The target is FlgC, a flagellar basal-body rod protein from Aquifex aeolicus: MMDIFNALDISASGMYAQRIRMNTVASNLANYESFKSDGTPFNRLVPVFEAVENLEDPSEVYVNVREIREVPGFKLIYDPENPNADERGYVRLPNIEPVKEMVDMITAVRSYEANLKAFSLTKEIFERTFEAWK

The starting design is an 86-residue minibinder: MAKRKLNKKELKKAKKKLRKDLKKFVKEIQKSIKKINKATDELFASDDFDLDKVKEILGLMDSPTRMLERYARSYKSQPEHIIASE

Folding the sequences together gives this model.
């Protein structure tokens, strides 16, 4: 009974982590050509995860989101028609590659599905066990 | 049919279309993620197990996966020099 609740917590923590990854990737995709209010390029967002052990049972490990880090950097693109182009015709754009972000999104979606299926199966087994005891 | 190189004007037009398609795709993905997040919040807000909500969320997950796969296939089918210049 206690192991079932821990399994639910572990899979729920994984779902939460992947929701943060999906949101972060979506933000990066939305801002792949965006500028901040100070005129500098949007910084790519990266979630930082950590594994957390239950002190009373170290075999129980769940995922926590430590922070969402902004990674500074930019790429130079020759686009003299761009209103943000410098005197040489170059624009500083976010260091975000949309295709790579899409791959990260697919990975996050697949991981979320796996955690949700684990959560759902665990809940179904728990409920059937109680029904069989009636 | 052999792929031909695009001239400078054709390349610029193709890049503009890819950017437009990507922006439209991003809006659709964000909308799909918002639905997934809302349904997930509703699942965990309930004390009772709701299998119908789980099925709803799993169904919602198919949409962004199919959108990403379709866009990636379409993007990869573009002439290589267009893709490489992005």
């Amino acid at each position: 009974m206690m192991d079932i609740f821990n399994a639910l917590d572990i899979s729920a923590s994984g779902m939460y982590a992947q929701r943060i990854r999906m949101n972060t990737v979506a933000s990066n995709l939305a801002n792949y050509e965006s500028f901040k209010s100070d005129g500098t390029p949007f910084n790519r967002l990266v979630p930082v995860f950590e594994a957390v052990e239950n002190l009373e049972d170290p075999s129980e490990v769940y995922v926590n989101v430590r922070e969402i880090r902004e990674v500074p950097g930019f790429k130079l693109i020759y686009d003299p028609e761009n209103p943000n182009a410098d005197e040489r015709g170059y624009v500083r754009l976010p260091n975000i590659e949309p295709v790579k972000e899409m791959v990260d999104m697919i990975t996050a979606v697949r991981s979320y599905e796996a955690n949700l299926k684990a959560f759902s199966l665990t809940k179904e087994i728990f409920e059937r066990t109680f029904e069989a005891w009636k | 049919m052999a792929k031909r190189k695009l001239n400078k004007k054709e390349l610029k037009k193709a890049k503009k279309k890819l950017r437009k398609d990507l922006k439209k795709f991003v809006k659709e993905i964000q909308k799909s993620i918002k639905k997934i997040n809302k349904a997930t919040d509703e699942l965990f807000a309930s004390d009772d197990f709701d299998l119908d909500k789980v099925k709803e969320i799993l169904g919602l997950m198919d949409s962004p996966t199919r959108m990403l796969e379709r866009y990636a296939r379409s993007y990869k089918s573009q002439p290589e020099h267009i893709i490489a210049s992005e």

Two binder helices lie across a mostly helical site. The target offers nonpolar side chains, including Met22, Leu29, Met102, Met105, Val109, Leu116 and Phe119, alongside charged ones such as Arg19, Glu33 and Lys123. All structures here are computed, and every outcome reflects a model's assessment of the interface rather than a measurement. Each variant is built on the best design so far, called the template.

What happens with F49D, M61L and T65L together? The binder's loop residue Phe49 rests against target Lys123 and Glu127. In its second helix, Met61 meets target Met22, Val109, Tyr112 and Glu113, while Thr65 grazes Val109.

Prediction: The variant scores above the start and becomes the template. Asp49 has no lasting contact, Leu61 keeps every partner but Met22, and Leu65 settles against Val109. Better nonpolar packing may contribute, though no swap is isolated.

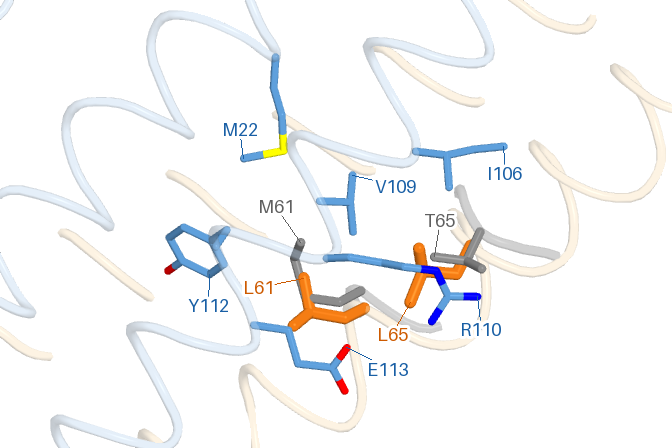
M61L and T65L near target Val109 and Tyr112, with old side chains gray, new ones orange and target residues blue. These views use one predicted model apiece and draw its polar contacts as dashes; only those that persist from model to model count as bonds in the text.

Binder Asp50, in the loop, has no steady partner. What does D50Y do?

Prediction: The swap is predicted to be beneficial and is kept. Tyr50 lies against target Lys123 and Glu127, hydrogen bonding to Glu127 and the Glu124 backbone. Tyrosine probably suits this patch because it offers both a packing surface and a hydroxyl.

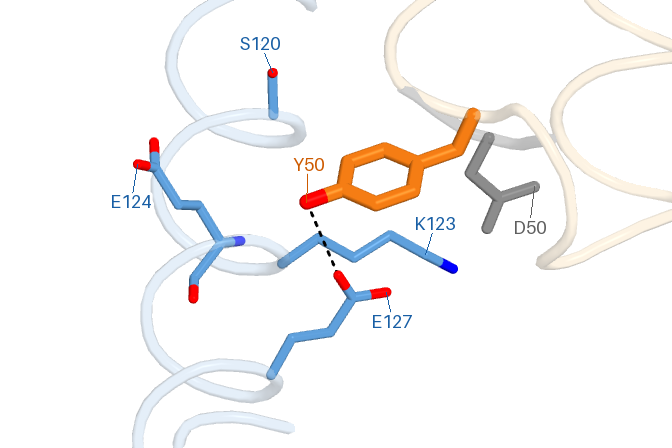
D50Y beside target Lys123, Glu124 and Glu127.

How do F25Y, L43W and Y50D fare? In the binder's first helix, Phe25 touches target Met102 and Leu43 touches target Phe119, while Tyr50 holds the loop contacts just described.

Prediction: Predicted affinity is far lower. Trp43 reaches target Met15, Leu116 and Phe119, but Tyr25 and Asp50 make no stable contact. Those losses plausibly outweigh anything the larger ring adds.

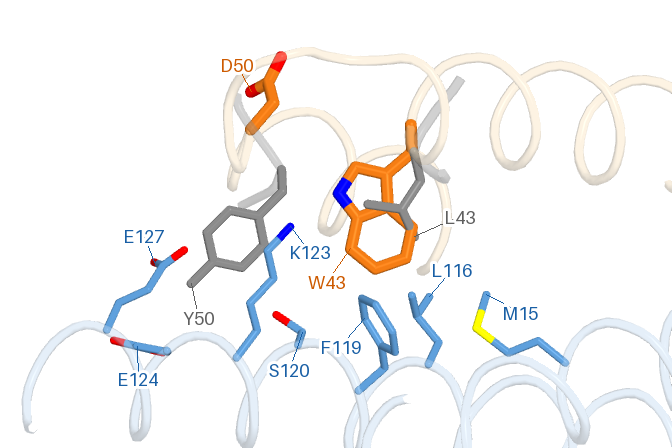
L43W and Y50D with target Phe119, Lys123 and Glu127.

What about Q30K, F44I and L65T? Binder Gln30 skims target Ala26 and Ala30, Phe44 covers target Ala12, Met15 and Phe119, and Leu65 meets target Val109 and Arg110.

Prediction: This variant scores far below the template. Lys30 contacts Ala26, but Ile44 only brushes Ala12, and Thr65 scarcely reaches Val109. Losing the ring at 44 is a likely contributor.

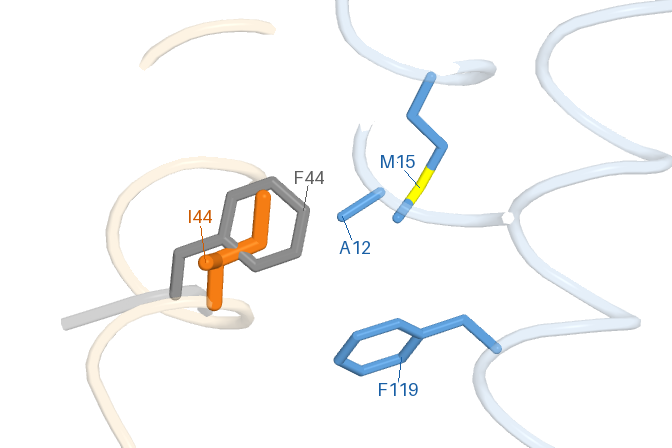
F44I facing target Ala12, Met15 and Phe119.

Does F44Y, adding a hydroxyl to the ring that covers target Ala12, Met15 and Phe119, make a difference?

Prediction: It is predicted to be neutral, and the template stays. Tyr44 keeps the same partners, suggesting that either ring fits this patch.

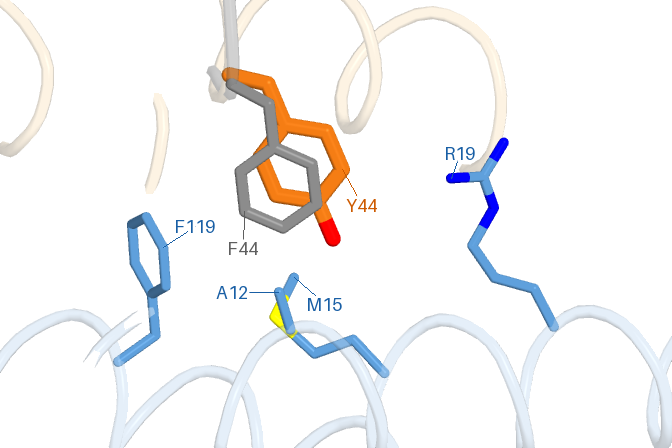
F44Y among target Ala12, Met15 and Phe119.

Where do L43Y, Y50D and K55E lead? Binder Leu43 touches target Phe119, Tyr50 engages target Lys123, Glu124 and Glu127, and Lys55 has no regular partner.

Prediction: The variant is expected to be a weaker binder. Tyr43 retains Phe119, while Asp50 and Glu55 hold nothing steadily. The missing Tyr50 is again a reasonable suspect.

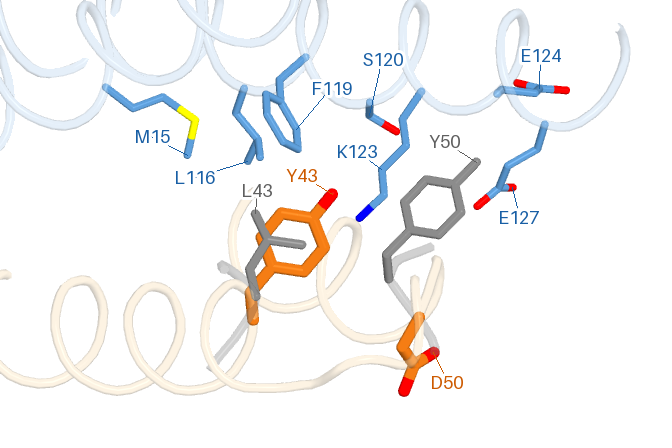
L43Y and Y50D near target Phe119, Lys123 and Glu127.

What if Y50D, L61M and L65T restore three starting residues? Besides Tyr50's loop contacts, this involves binder Leu61, against target Val109, Tyr112 and Glu113, and Leu65, against target Val109 and Arg110.

Prediction: The combination is predicted to be strongly deleterious. Met61 keeps Val109 and Tyr112, but Asp50 and Thr65 make only glancing contacts. Loosening the loop and second helix together may explain the drop.

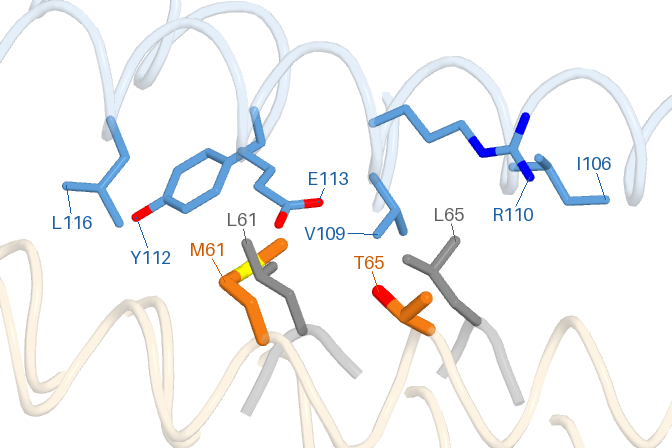
L61M and L65T beside target Val109, Arg110 and Tyr112.

How about T40S, S74L and E86L? Binder Thr40 leans on target Arg19 and hydrogen bonds to Tyr112. Binder Ser74 lacks a steady partner, and the terminal Glu86 grazes target Tyr78.

Prediction: The variant scores about level with the template and is not kept. Ser40 hydrogen bonds to both Arg19 and Tyr112, apparently filling threonine's role, while the leucines hardly engage the target.

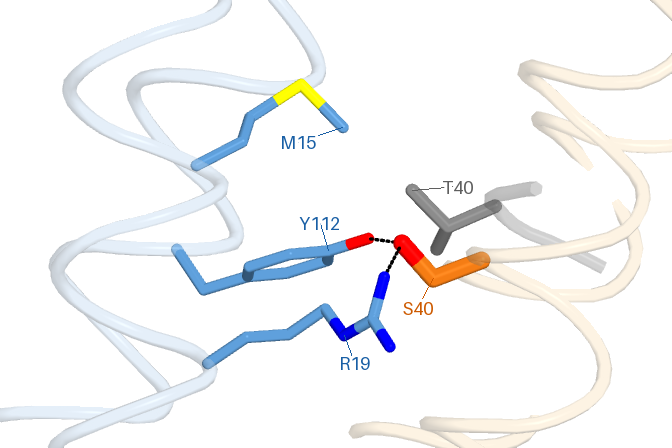
T40S with target Met15, Arg19 and Tyr112.

What follows from Y50D, Y71G and Y75N? Tyr50 holds the target's Lys123 patch, while Tyr71 and Tyr75, in the binder's second helix, touch target Met102 and Val99 respectively.

Prediction: Predicted affinity is lower. Asp50 forms a salt bridge with Lys123, but Gly71 and Asn75 only skim the target. The charge pair seemingly cannot replace the lost aromatic surface.

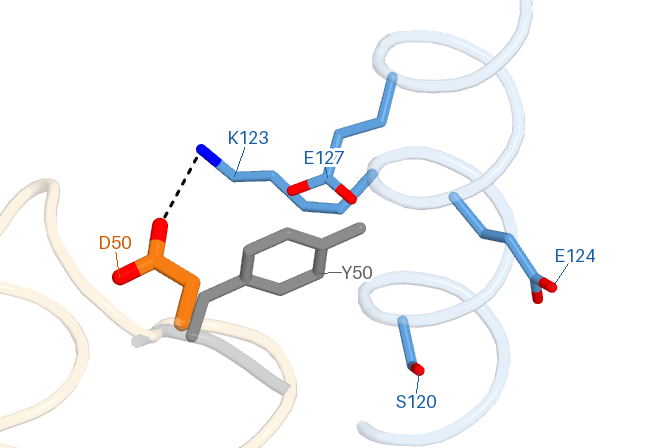
Y50D facing target Lys123, Glu124 and Glu127.

And V26F, L68D and E86M? Binder Val26 fits against target Leu29 and Ala30, Leu68 sits among target Met102, Met105 and Ile106, and Glu86 brushes target Tyr78.

Prediction: The variant scores far below the template and cannot be placed reliably, so its contacts are unknown. A charge in a nonpolar patch and crowding at 26 are both possible causes.

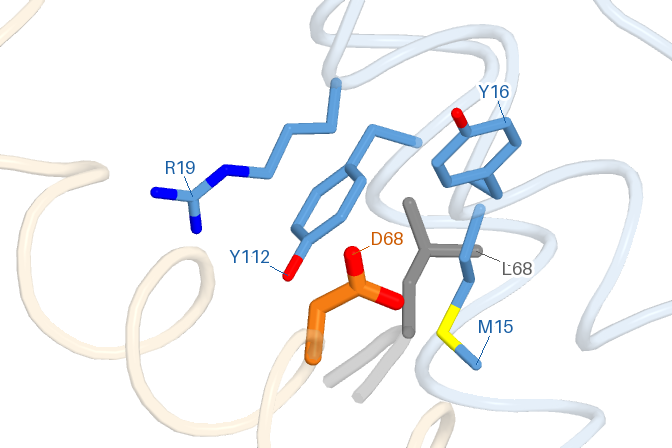
L68D, with the old binder laid onto the new pose, near target Met15, Tyr16, Arg19 and Tyr112.

Binder Thr40 touches target Arg19 and hydrogen bonds to Tyr112. What does T40E bring?

Prediction: Predicted affinity is essentially unchanged, and Thr40 stays. Glu40 keeps the hydrogen bond and forms a salt bridge with target Arg19, but binder Asp41 loses its own. One charge pair may simply replace another.

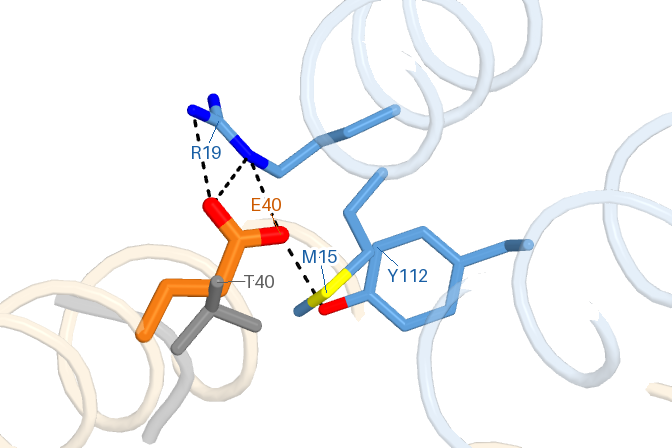
T40E beside target Met15, Arg19 and Tyr112.

What comes of L43W, P64F and L65T? Binder Leu43 meets target Phe119, Pro64 in the second helix has no lasting contact, and Leu65 meets target Val109 and Arg110.

Prediction: The variant scores slightly above the template and replaces it. Trp43 spans target Met15, Leu116 and Phe119, Phe64 covers target Met105 and Val109, and Thr65 retains Arg110. The new rings may more than offset the lost leucine.

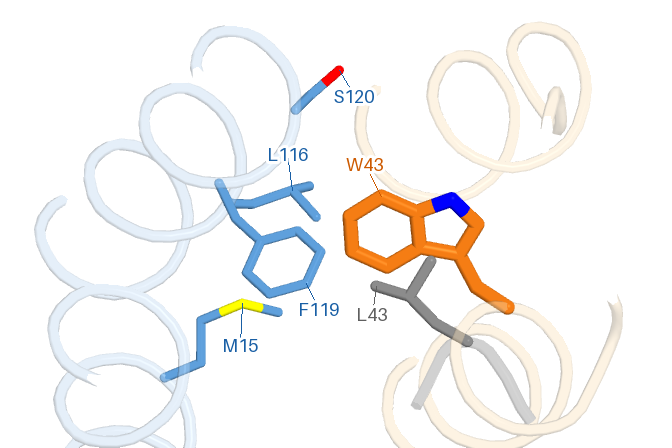
L43W among target Met15, Leu116 and Phe119.

Do D62R, T65L and M67K shift the balance? Of these second-helix residues, only Thr65 has a steady partner, target Arg110.

Prediction: Together they are predicted to be neutral and are dropped. Leu65 adds target Ile106 and Val109, while Arg62 and Lys67 stay unengaged. With Phe64 already covering Val109, the leucine may be redundant.

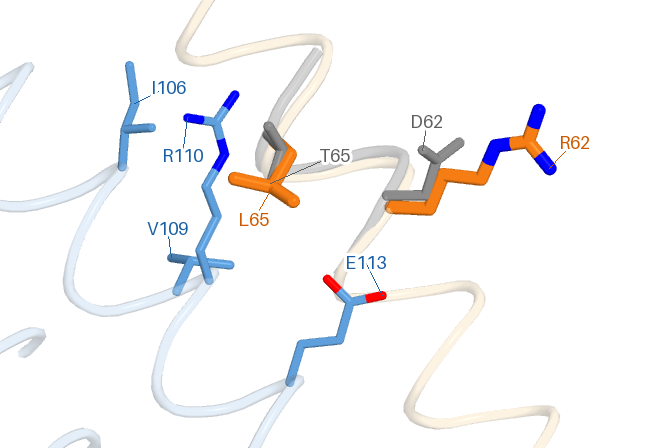
T65L and D62R near target Val109, Arg110 and Glu113.

Binder Lys12, early in the first helix, forms a salt bridge with target Glu81. What is the effect of K12Y?

Prediction: The variant is expected to bind about equally well, and Lys12 remains. Tyr12 rests against Glu81, so the charge pair appears replaceable.

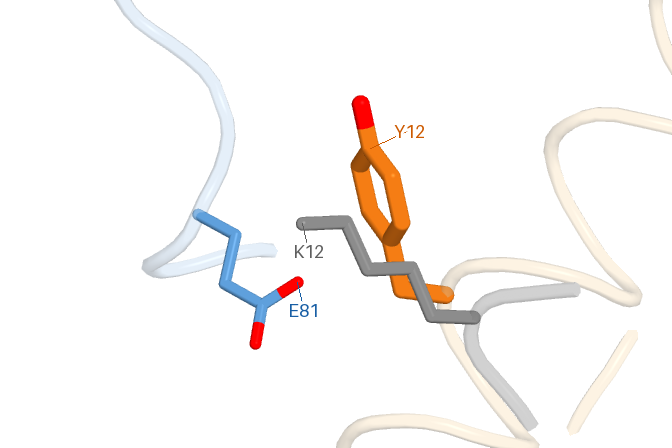
K12Y beside target Glu81.

Does branching matter in L22I, where binder Leu22 contacts target Tyr32 and Pro98?

Prediction: The swap scores level with the template, which stands. Ile22 keeps both partners, presumably because it is similar in size and just as nonpolar.

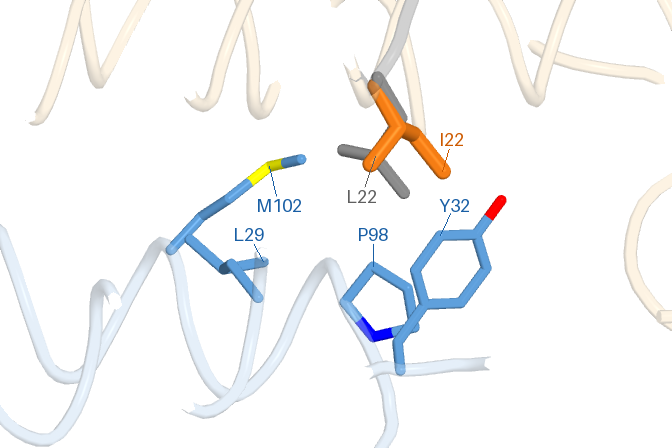
L22I with target Tyr32 and Pro98.

How does the design respond to F25L, T40L and Y75V? Binder Phe25 touches target Met102, Thr40 hydrogen bonds to target Tyr112, and Tyr75 covers target Pro98, Val99 and Met102.

Prediction: It is expected to be a much weaker binder. No trustworthy arrangement emerges, so contacts cannot explain the result, though removing two rings and the hydroxyl at 40 could all matter.

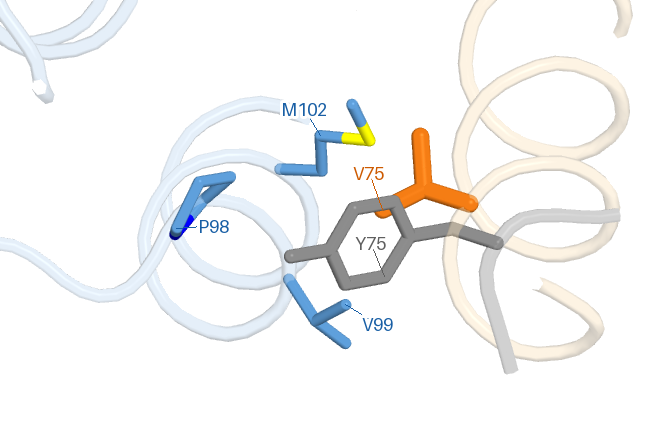
Y75V near target Pro98, Val99 and Met102.

What of R19D, N37D and T65S? The binder's Arg19 pairs with target Glu33, its Asn37 hydrogen bonds to the target's own Arg19, and its Thr65 touches target Arg110.

Prediction: The set is predicted to be deleterious. Asp37 gains a salt bridge with target Arg19, and Ser65 grazes target Val109. Asp19 hydrogen bonds to target Tyr32 but sits near Glu33, where repulsion may be the cost.

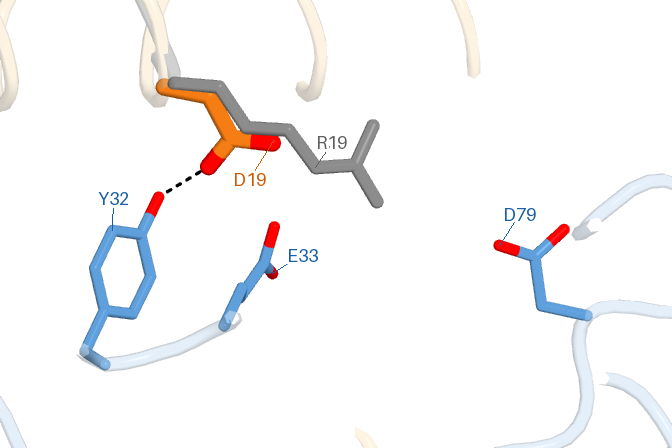
R19D facing target Tyr32, Glu33 and Asp79.

What do F25L, F44V and L68Y yield? Binder Phe25 meets target Met102, Phe44 meets target Met15 and Phe119, and Leu68 meets target Met105 and Ile106.

Prediction: Predicted affinity is much lower. Tyr68 keeps its partners and hydrogen bonds to the Met102 backbone, but Leu25 and Val44 scarcely reach the target. As with Ile44, a small branched residue probably leaves the Met15 patch uncovered.

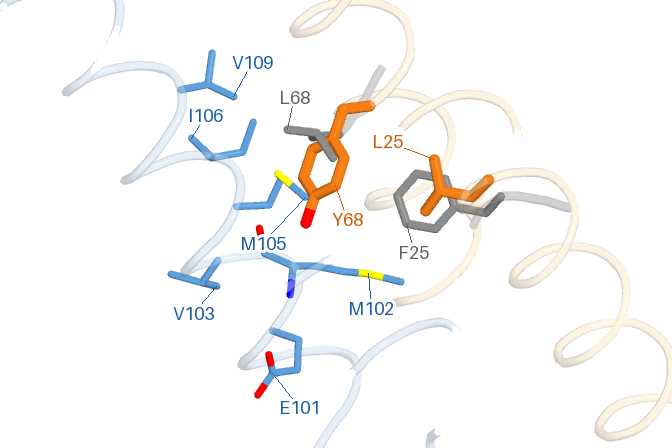
L68Y and F25L among target Met102, Met105 and Ile106.

How do D49F, L58V and P79K compare? Binder Leu58, in the second helix, lies against target Leu116 and Lys117, while Asp49 and Pro79 have no steady partners.

Prediction: The variant is expected to be a stronger binder and becomes the template. Phe49 regains target Lys123, Val58 makes only light contact, and Lys79 makes none that lasts. The restored ring may help, but the contacts do not settle the cause.

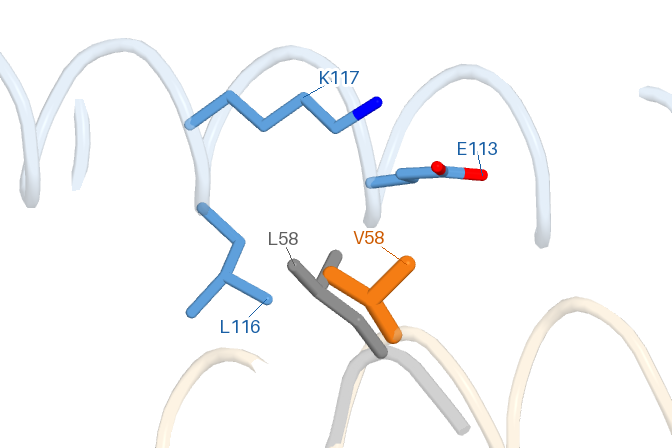
L58V beside target Glu113, Leu116 and Lys117.

This design is the best overall and scores far above the start, carrying L43W, D50Y, L58V, M61L, P64F and P79K: MAKRKLNKKELKKAKKKLRKDLKKFVKEIQKSIKKINKATDEWFASDDFYLDKVKEIVGLLDSFTRMLERYARSYKSQKEHIIASE

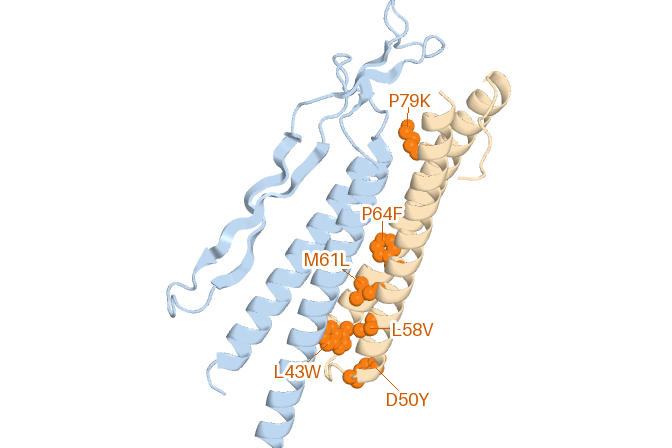
The final complex, with the target pale blue, the binder pale orange and side chains that differ from the start as orange spheres.

What, then, does FlgC want from a binder? The predictions favor broad nonpolar coverage. That means phenylalanine or tyrosine at binder position 44, over target Met15 and Phe119, with Trp43 accommodated alongside. Binder Leu61, Phe64, Leu68, Tyr71 and Tyr75 cover the target helix from Pro98 to Glu113, although their individual contributions are not isolated. Tyrosine at loop position 50 is the clearest single predicted gain, even though it is not among the steady contacts of the final model.

Among polar contacts, the predictions favor a hydrogen-bonding side chain at binder position 40 for target Tyr112, a polar or acidic partner for target Arg19, and probably a positive charge facing target Glu33. Binder positions 12, 22 and 65 allow some latitude. Judging from combined swaps, the predictions disfavor small branched residues at 44, replacing Phe25, stripping the rings at 71 and 75, added bulk at 26, and acidic residues beside target Glu33 or within the Met102, Met105 and Ile106 patch.